Engineer: The target is a DUF1482 family protein from Enterobacteriaceae: MSDANSVLIGFVLLFSPCGKDACEWAPVTERVYATKQKCQQMADELRSRRPGYEFSCGEAWRRKED

The starting antibody Fv, numbered sequentially along each chain, is: VH: EVQLVESGGGVVQPGGSLRLSCAASGFSFSSHSMHWVRQAPGKGLEWVSVILPRTGKSYYADSVKGRFSISRDDSKNSLYLQMNSLRTEDTALYYCAKETATIDRERNDITAYLDVWGQGTTVTVSS VL: QSVLTQPPSASGTPGQRVTISCSGSSSNIGDSDVNWYQQLPGTAPKLLIYSDNKRPSGVPDRFSGSKSGTSASLAISGLQSEDEADYYCAAIDKYNRAVFGGGTKLTVL

Predicted structure:
Amino acid sequence: MSDANSVLIGFVLLFSPCGKDACEWAPVTERVYATKQKCQQMADELRSRRPGYEFSCGEAWRRKED
Amino acid sequence: EVQLVESGGGVVQPGGSLRLSCAASGFSFSSHSMHWVRQAPGKGLEWVSVILPRTGKSYYADSVKGRFSISRDDSKNSLYLQMNSLRTEDTALYYCAKETATIDRERNDITAYLDVWGQGTTVTVSS
Amino acid sequence: QSVLTQPPSASGTPGQRVTISCSGSSSNIGDSDVNWYQQLPGTAPKLLIYSDNKRPSGVPDRFSGSKSGTSASLAISGLQSEDEADYYCAAIDKYNRAVFGGGTKLTVL
């Protein structure tokens, strides 16, 4: 659930290098995509090039200034 | 510590079969591509096969395609190579190797490499 | 008949800098990262360089890698007797298939 002190700023393309609980999803690039659709298009392109790996799109949030 | 231990090698006649095993420990086996790489006596490294995580999709070197079958059992952290219709040129030390894939931020892409190898198991095909 | 071509041998004296070349094509080195493996006599290969020029933990900084176009190079500075080994360049393509060079036997004096 979103935090009332945070703003959604976009979507980040994520990669999971392993399936352990301690192995977190990490950004493939520093780019923040404006829409989920654009992020999914890039995830689909990576799946096409790297068919053995998992990619997803995660929400990027920024804390509101106080 | 990450470890890979191969077994199942031996001496067989041409046309025979062997099944190699690789026991894995120290990492999340189910999340990594796993490879077999062989080395004939006095020769260099030759890639044999890979099996991808989750989907189980496999690829083979042309020299073994149709004769060898790679498989994995994630519940046993084990990798296998079924070798059929063996030929004298299949004589080699067979290694299993673990792939690691990480992010290359300079290329905005995934980079992959074989970071841990077993000590190998010897297969001799001789009449 | 390796897809990646390496010189079969190289040599140097202690303290010297030596390089080992690896030539490929646009479909392997041109499209994929280059890795290097060291194989000491009687042992399994060990990852030496990954992602063209990166060193795993525990690999001395006198080992370095580079790539240009369809060629890659491994450089060893401050050559030591324990560097005597076989060295293989390699690439893993987008379908996780690997290819190895033919290997270079490095002799130290």

Analyst: Every structure and outcome here is a computed prediction, not a measurement.

Engineer: Does heavy-chain I103->P improve predicted binding?

Analyst: Yes, by a large margin. The starting design cannot be placed reliably on the target. With proline at this CDR-H3 position, a pose emerges in which the ring rests against target F15, P27 and V28. Proline suits that nonpolar patch, and its restricted backbone may help the loop hold its shape. This becomes the parent sequence.

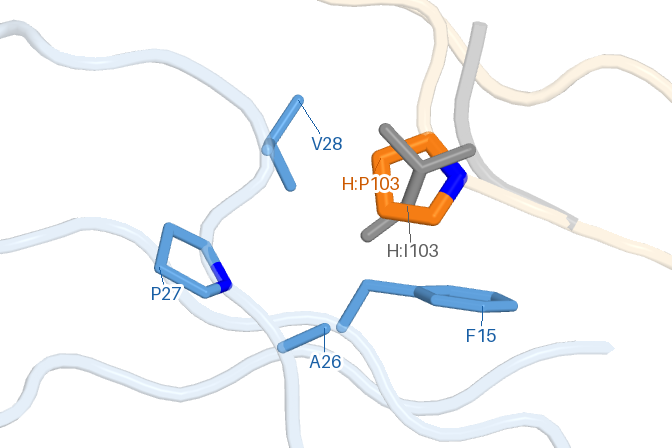
Heavy-chain I103->P beside target F15, A26, P27 and V28, with the old side chain gray, the new one orange and target residues blue. Throughout, dashed lines are the polar contacts of just the one model drawn; some don't hold up in repeat predictions, and the text doesn't count them.

Engineer: Following heavy-chain P53->T/R54->K, how does the binder compare with the parent sequence?

Analyst: It is predicted to bind better. In CDR-H2, proline 53 meets target C18, while threonine reaches P17 as well. Lysine 54 keeps arginine's salt bridge to target E54 and its contact with C18. It gives up a hydrogen bond to the C18 backbone, but bonds to the backbone of target P51 and Y53 and lies against G52 and Y53. Its own backbone bonds to target K20, while heavy-chain L52 loses touch with G52. Lysine's compact charged tip may fit these carbonyls better, though neither mutation is tested alone. Both join the parent sequence.

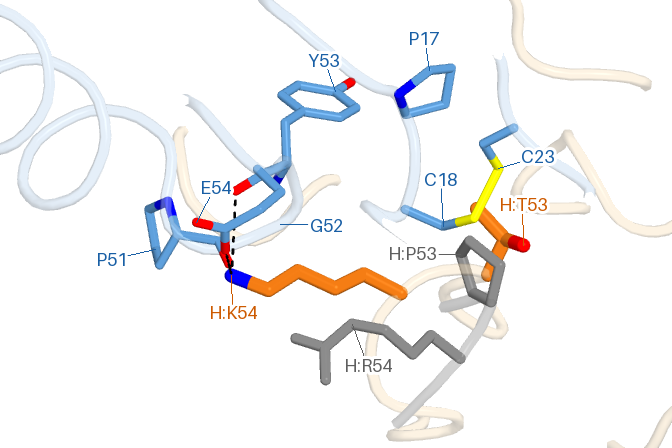
Heavy-chain P53->T/R54->K with target P17, C18, C23 and P51 through E54.

Engineer: For light-chain S32->D, which way does predicted binding move?

Analyst: It stays about level. The CDR-L1 serine has no consistent partner, and aspartate forms a salt bridge with target R50. That arginine already pairs with heavy-chain D109, so another acid may add little once the cost of shedding water is paid. The serine stays.

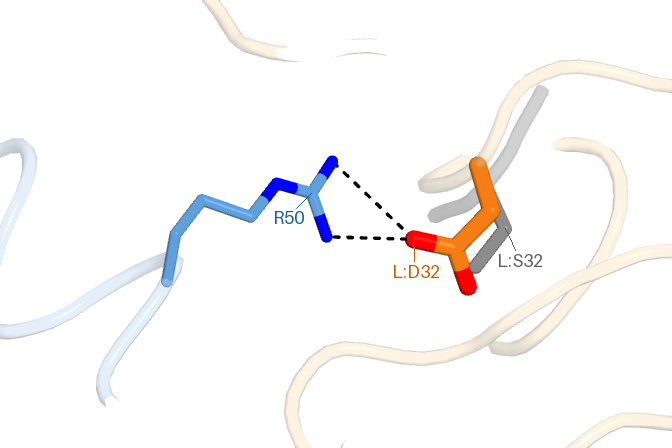
Light-chain S32->D with target R50.

Engineer: Does heavy-chain T102->N/A112->P weaken or strengthen binding?

Analyst: It weakens predicted binding sharply. These CDR-H3 positions only graze the target: 102 brushes F15 before and after, and 112 brushes Y53, adding R50 as proline. Further away, heavy-chain S31 gains a hold on target C18, while heavy-chain K54 loses C18, K20 and P51. A change in loop shape could be responsible, but the two mutations cannot be separated. Neither is kept.

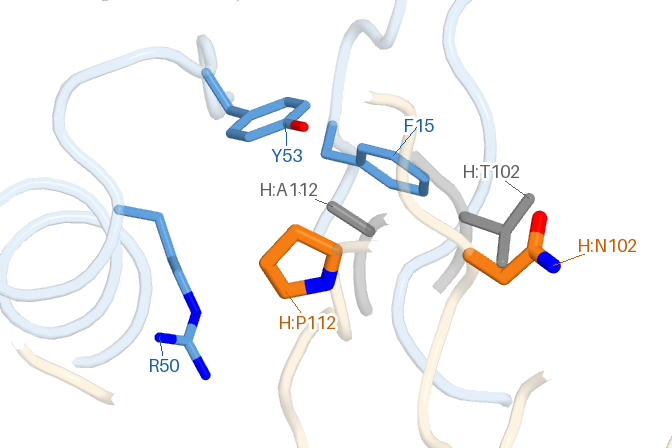
Heavy-chain T102->N/A112->P with target F15, R50 and Y53.

Engineer: Is heavy-chain R105->N an improvement over the parent sequence?

Analyst: No, it is predicted to be a big step backward. The CDR-H3 arginine lies along target T29 and E30 and forms a salt bridge with E30. Asparagine keeps T29 and hydrogen-bonds to the E30 backbone, but this short, neutral side chain probably cannot make up for the charge pairing. Heavy-chain K54 also loses some contacts. Arginine stays.

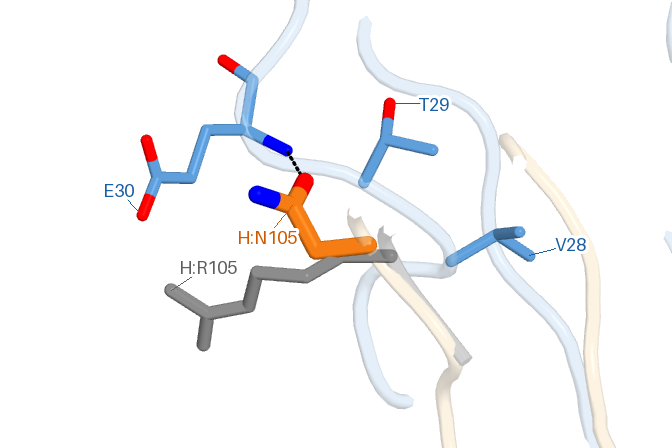
Heavy-chain R105->N with target V28, T29 and E30.

Engineer: What is the predicted effect of heavy-chain S30->I/D109->M?

Analyst: Negligible. In CDR-H1, serine 30 skims target A22 and C23, whereas isoleucine sits firmly against A22. In CDR-H3, methionine gives up aspartate's salt bridges to target R49 and R50 and only brushes V28. Heavy-chain K54 also comes near the like charge of target R47. The added nonpolar contact might offset these costs, or those salt bridges may be replaceable. The parent sequence is unchanged.

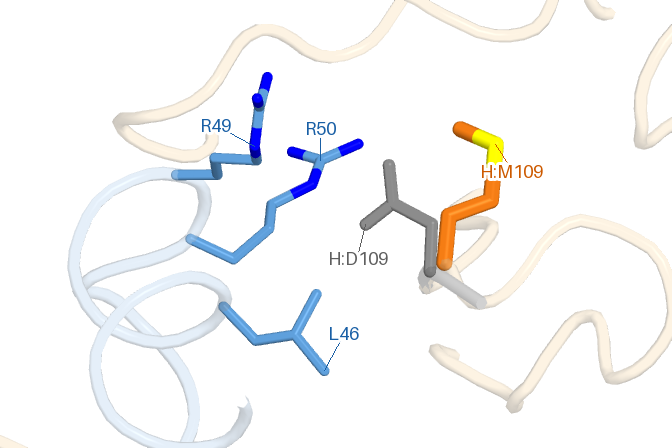
Heavy-chain D109->M with target L46, R49 and R50.

Engineer: Does heavy-chain N108->M improve binding?

Analyst: No, it makes predicted binding much worse. Both residues touch target T29 and bond through their backbone to R49, and methionine also reaches M42 in the target's helix. However, heavy-chain K54 loses target K20, P51 and G52. The local contacts do not explain the drop, though the longer side chain may shift how CDR-H3 sits. Asparagine stays.

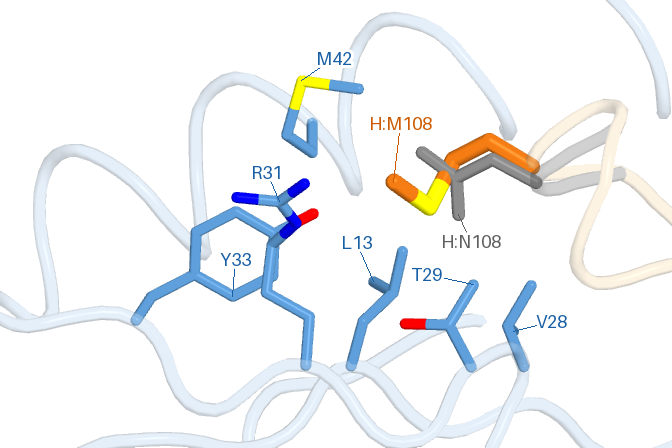
Heavy-chain N108->M with target L13, V28, T29, R31, Y33 and M42.

Engineer: Following heavy-chain D109->L, how does the binder compare with the parent sequence?

Analyst: It is predicted to bind far worse, and no dependable pose remains. Leucine cannot pair with target R49 and R50 as aspartate does. Yet methionine is tolerated here alongside heavy-chain I30, so charge is unlikely to be the whole story. Leucine's branched shape, or the absence of that accompanying mutation, may matter. It is dropped.

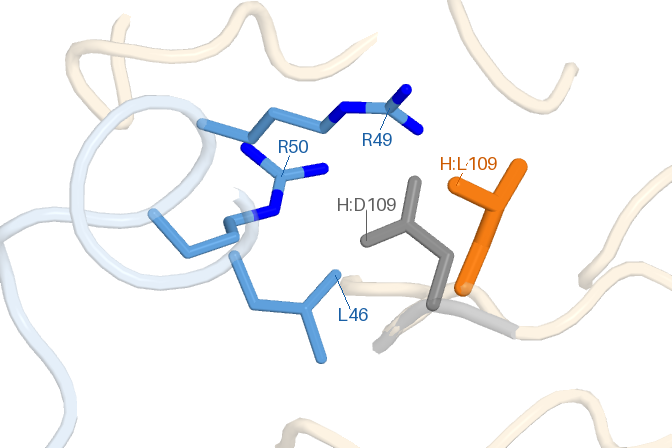
Heavy-chain D109->L with target L46, R49 and R50.

Engineer: For heavy-chain S30->W/D109->W, what is the direction of any change?

Analyst: Steeply downward, in the prediction. Tryptophan 30 turns serine's glancing contact with target A22 and C23 into a fuller one. Tryptophan 109 lies against target R49 and R50, replacing the salt bridges. The bulky rings may fit less well than the isoleucine and methionine tried earlier, but either position could be responsible. Neither mutation is kept.

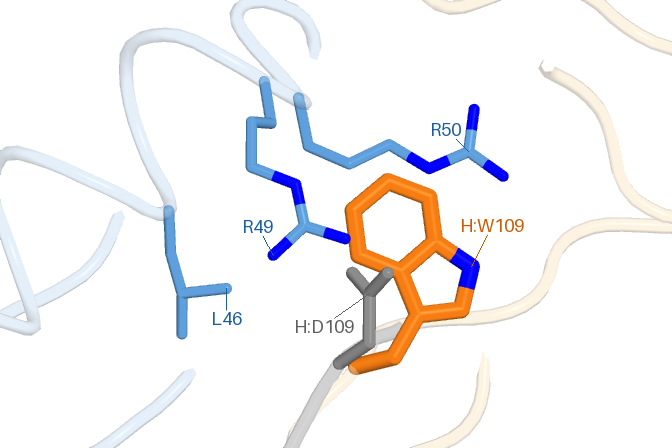
Heavy-chain D109->W with target L46, R49 and R50.

Engineer: Does heavy-chain R105->Y weaken or strengthen binding?

Analyst: It greatly weakens predicted binding. Tyrosine covers target T29 and E30, as arginine does, and adds V28, but cannot form the salt bridge. With both a small and a large neutral replacement falling well short, the positive charge facing E30 looks important. Arginine stays.

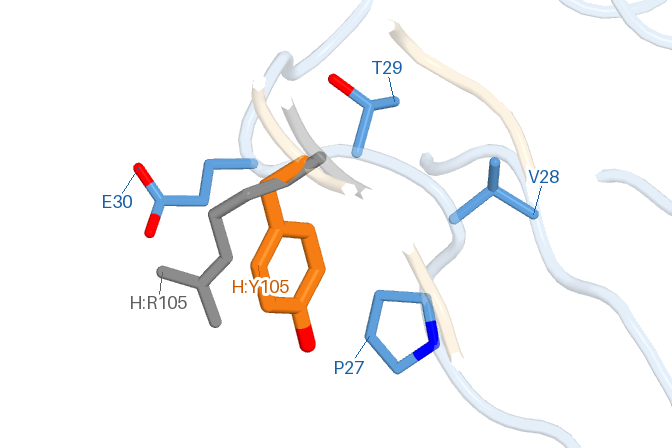
Heavy-chain R105->Y with target P27 through E30.

Engineer: Is light-chain R97->K an improvement over the parent sequence?

Analyst: No, it is predicted to be on par. Neither residue at this CDR-L3 position engages the target consistently, and the charge is conserved. Heavy-chain R105 loses some close contact with target E30, at no evident cost. The mutation is not carried forward.

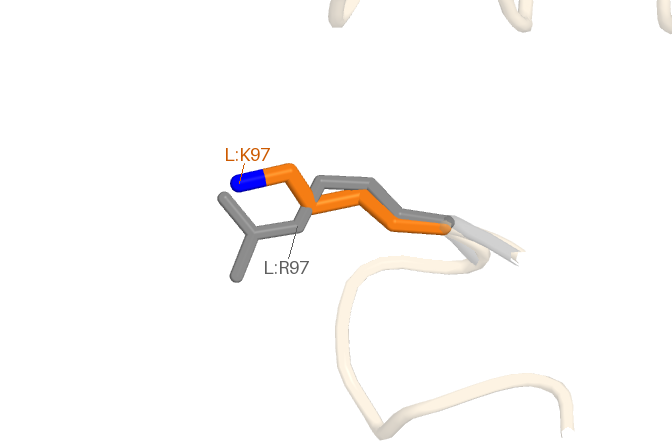
Light-chain R97->K, with no target residue near enough to draw.

Engineer: What follows from heavy-chain K54->I/I110->W?

Analyst: Decline, and the predicted drop is large, leaving no trustworthy pose. Isoleucine 54 cannot supply lysine's salt bridge to target E54 or its hydrogen bonds to the P51 and Y53 backbone. In CDR-H3, isoleucine 110 nestles among target F15, Y53 and F55, where tryptophan may be too large. Either could account for the result, and both are discarded.

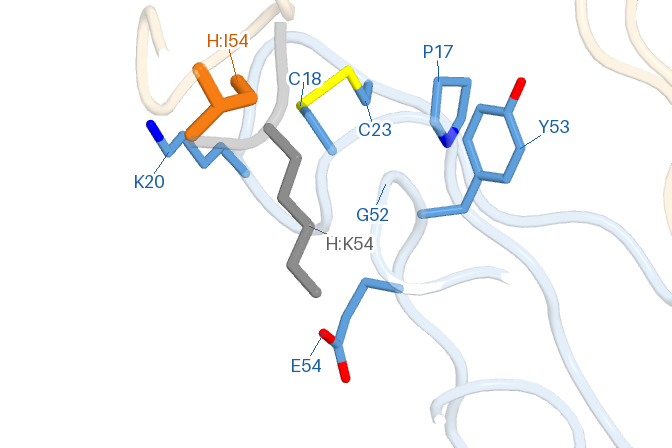
Heavy-chain K54->I, laid onto the parent sequence's pose, with target P17, C18, K20, C23, G52, Y53 and E54.

Engineer: Does heavy-chain A101->P improve binding?

Analyst: No, predicted binding is much worse. The CDR-H3 alanine touches target Y53, and proline adds F15 and P17. Meanwhile, heavy-chain K54 loses its bonds to target K20 and P51, and light-chain K94 loses P51. Proline removes a backbone hydrogen-bond donor and restricts the loop, which may help at 103 but distort it here. Alanine stays.

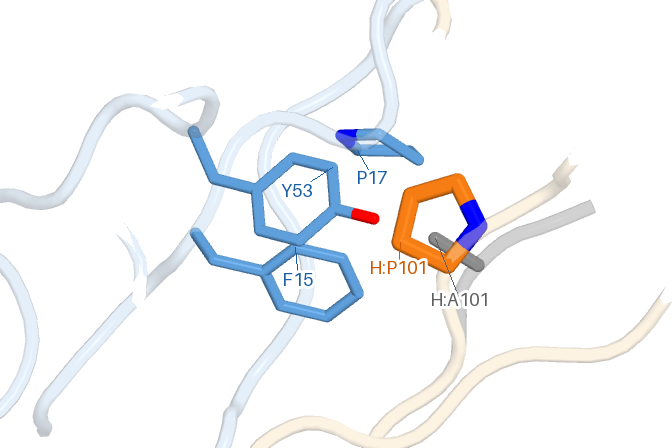
Heavy-chain A101->P with target F15, P17 and Y53.

Engineer: Following heavy-chain E99->A/light-chain N96->I, how does the binder compare with the parent sequence?

Analyst: It is predicted to bind far worse. The CDR-H3 glutamate and CDR-L3 asparagine both hydrogen-bond to target Y53. Alanine has no lasting contact, and isoleucine only leans against the tyrosine. Heavy-chain K54 again loses part of its hold. This suggests that Y53 needs polar partners as well as nonpolar cover, though each mutation's share is unknown. Neither is kept.

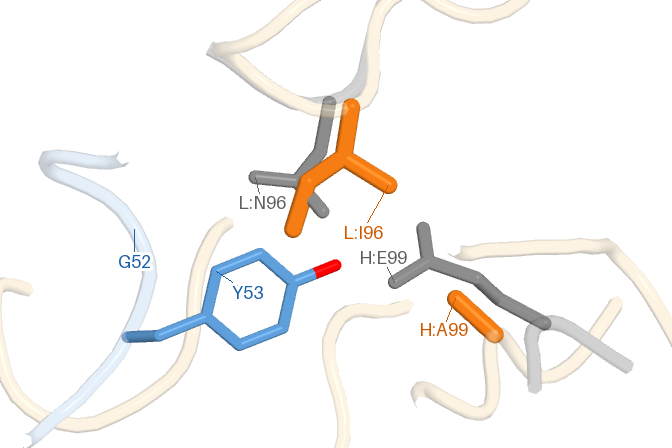
Heavy-chain E99->A/light-chain N96->I with target G52 and Y53.

Engineer: For heavy-chain I110->L/light-chain N96->D, which way does binding move?

Analyst: The prediction falls steeply. Leucine keeps isoleucine's contacts with target F15, Y53 and F55, adding V28 and a bond from its own backbone to R50. Aspartate loses asparagine's hydrogen bond and hardly reaches Y53, while heavy-chain K54 loses target C18, K20 and P51. Both replacements for light-chain N96 give up that bond in poorer variants, which hints that it matters, but neither is tested alone. The parent sequence stands.

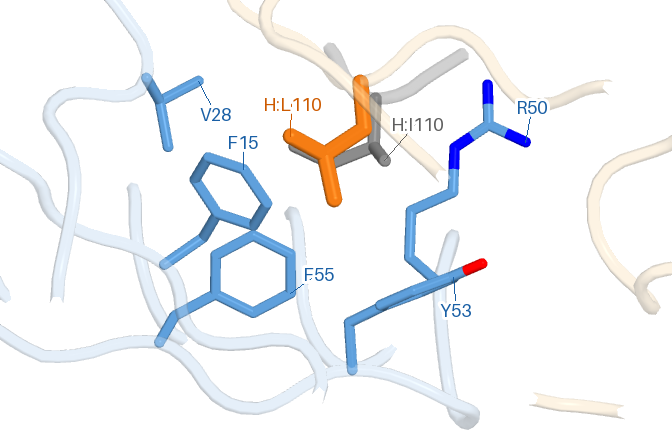
Heavy-chain I110->L with target F15, V28, R50, Y53 and F55.

Engineer: Which design comes out best overall?

Analyst: The one carrying heavy-chain P53->T/R54->K/I103->P. It is predicted to bind far better than the starting design, with moderate confidence in the modelled interface. Its sequence is: VH: EVQLVESGGGVVQPGGSLRLSCAASGFSFSSHSMHWVRQAPGKGLEWVSVILTKTGKSYYADSVKGRFSISRDDSKNSLYLQMNSLRTEDTALYYCAKETATPDRERNDITAYLDVWGQGTTVTVSS VL: QSVLTQPPSASGTPGQRVTISCSGSSSNIGDSDVNWYQQLPGTAPKLLIYSDNKRPSGVPDRFSGSKSGTSASLAISGLQSEDEADYYCAAIDKYNRAVFGGGTKLTVL

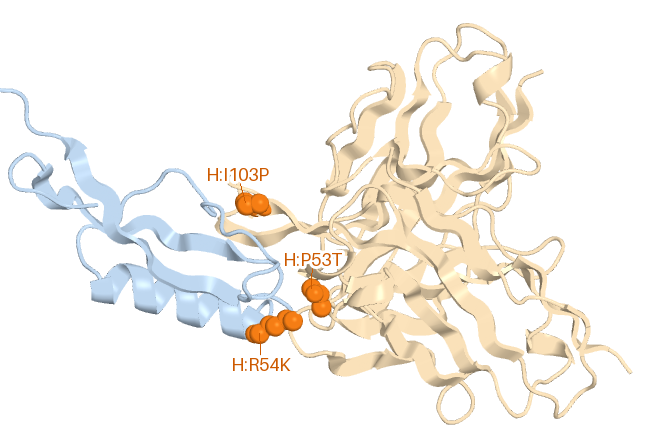
The whole final complex, with the target pale blue, the binder pale orange and side chains that differ from the start as orange spheres.

Engineer: What does this target want from a binder?

Analyst: The predictions favor compact nonpolar residues around target F15: heavy-chain P103 against the patch it forms with P27 and V28, and heavy-chain I110 among F15, Y53 and F55. They favor positive side chains opposite the target's acids, with heavy-chain R105 at E30 and heavy-chain K54 at E54 and the neighboring backbone, next to heavy-chain T53. Target Y53 appears to want hydrogen bonds from heavy-chain E99 and light-chain N96. Heavy-chain D109 remains the best-supported partner for target R49 and R50, although one variant holds level without it.

On the heavy chain, the predictions argue against neutral replacements at 105, proline at 101, methionine at 108 and leucine at 109. Both paired variants introducing tryptophan also fare poorly. Extra contact alone is a poor guide, since several variants touch more of the target at the mutated position and are still predicted to bind much worse.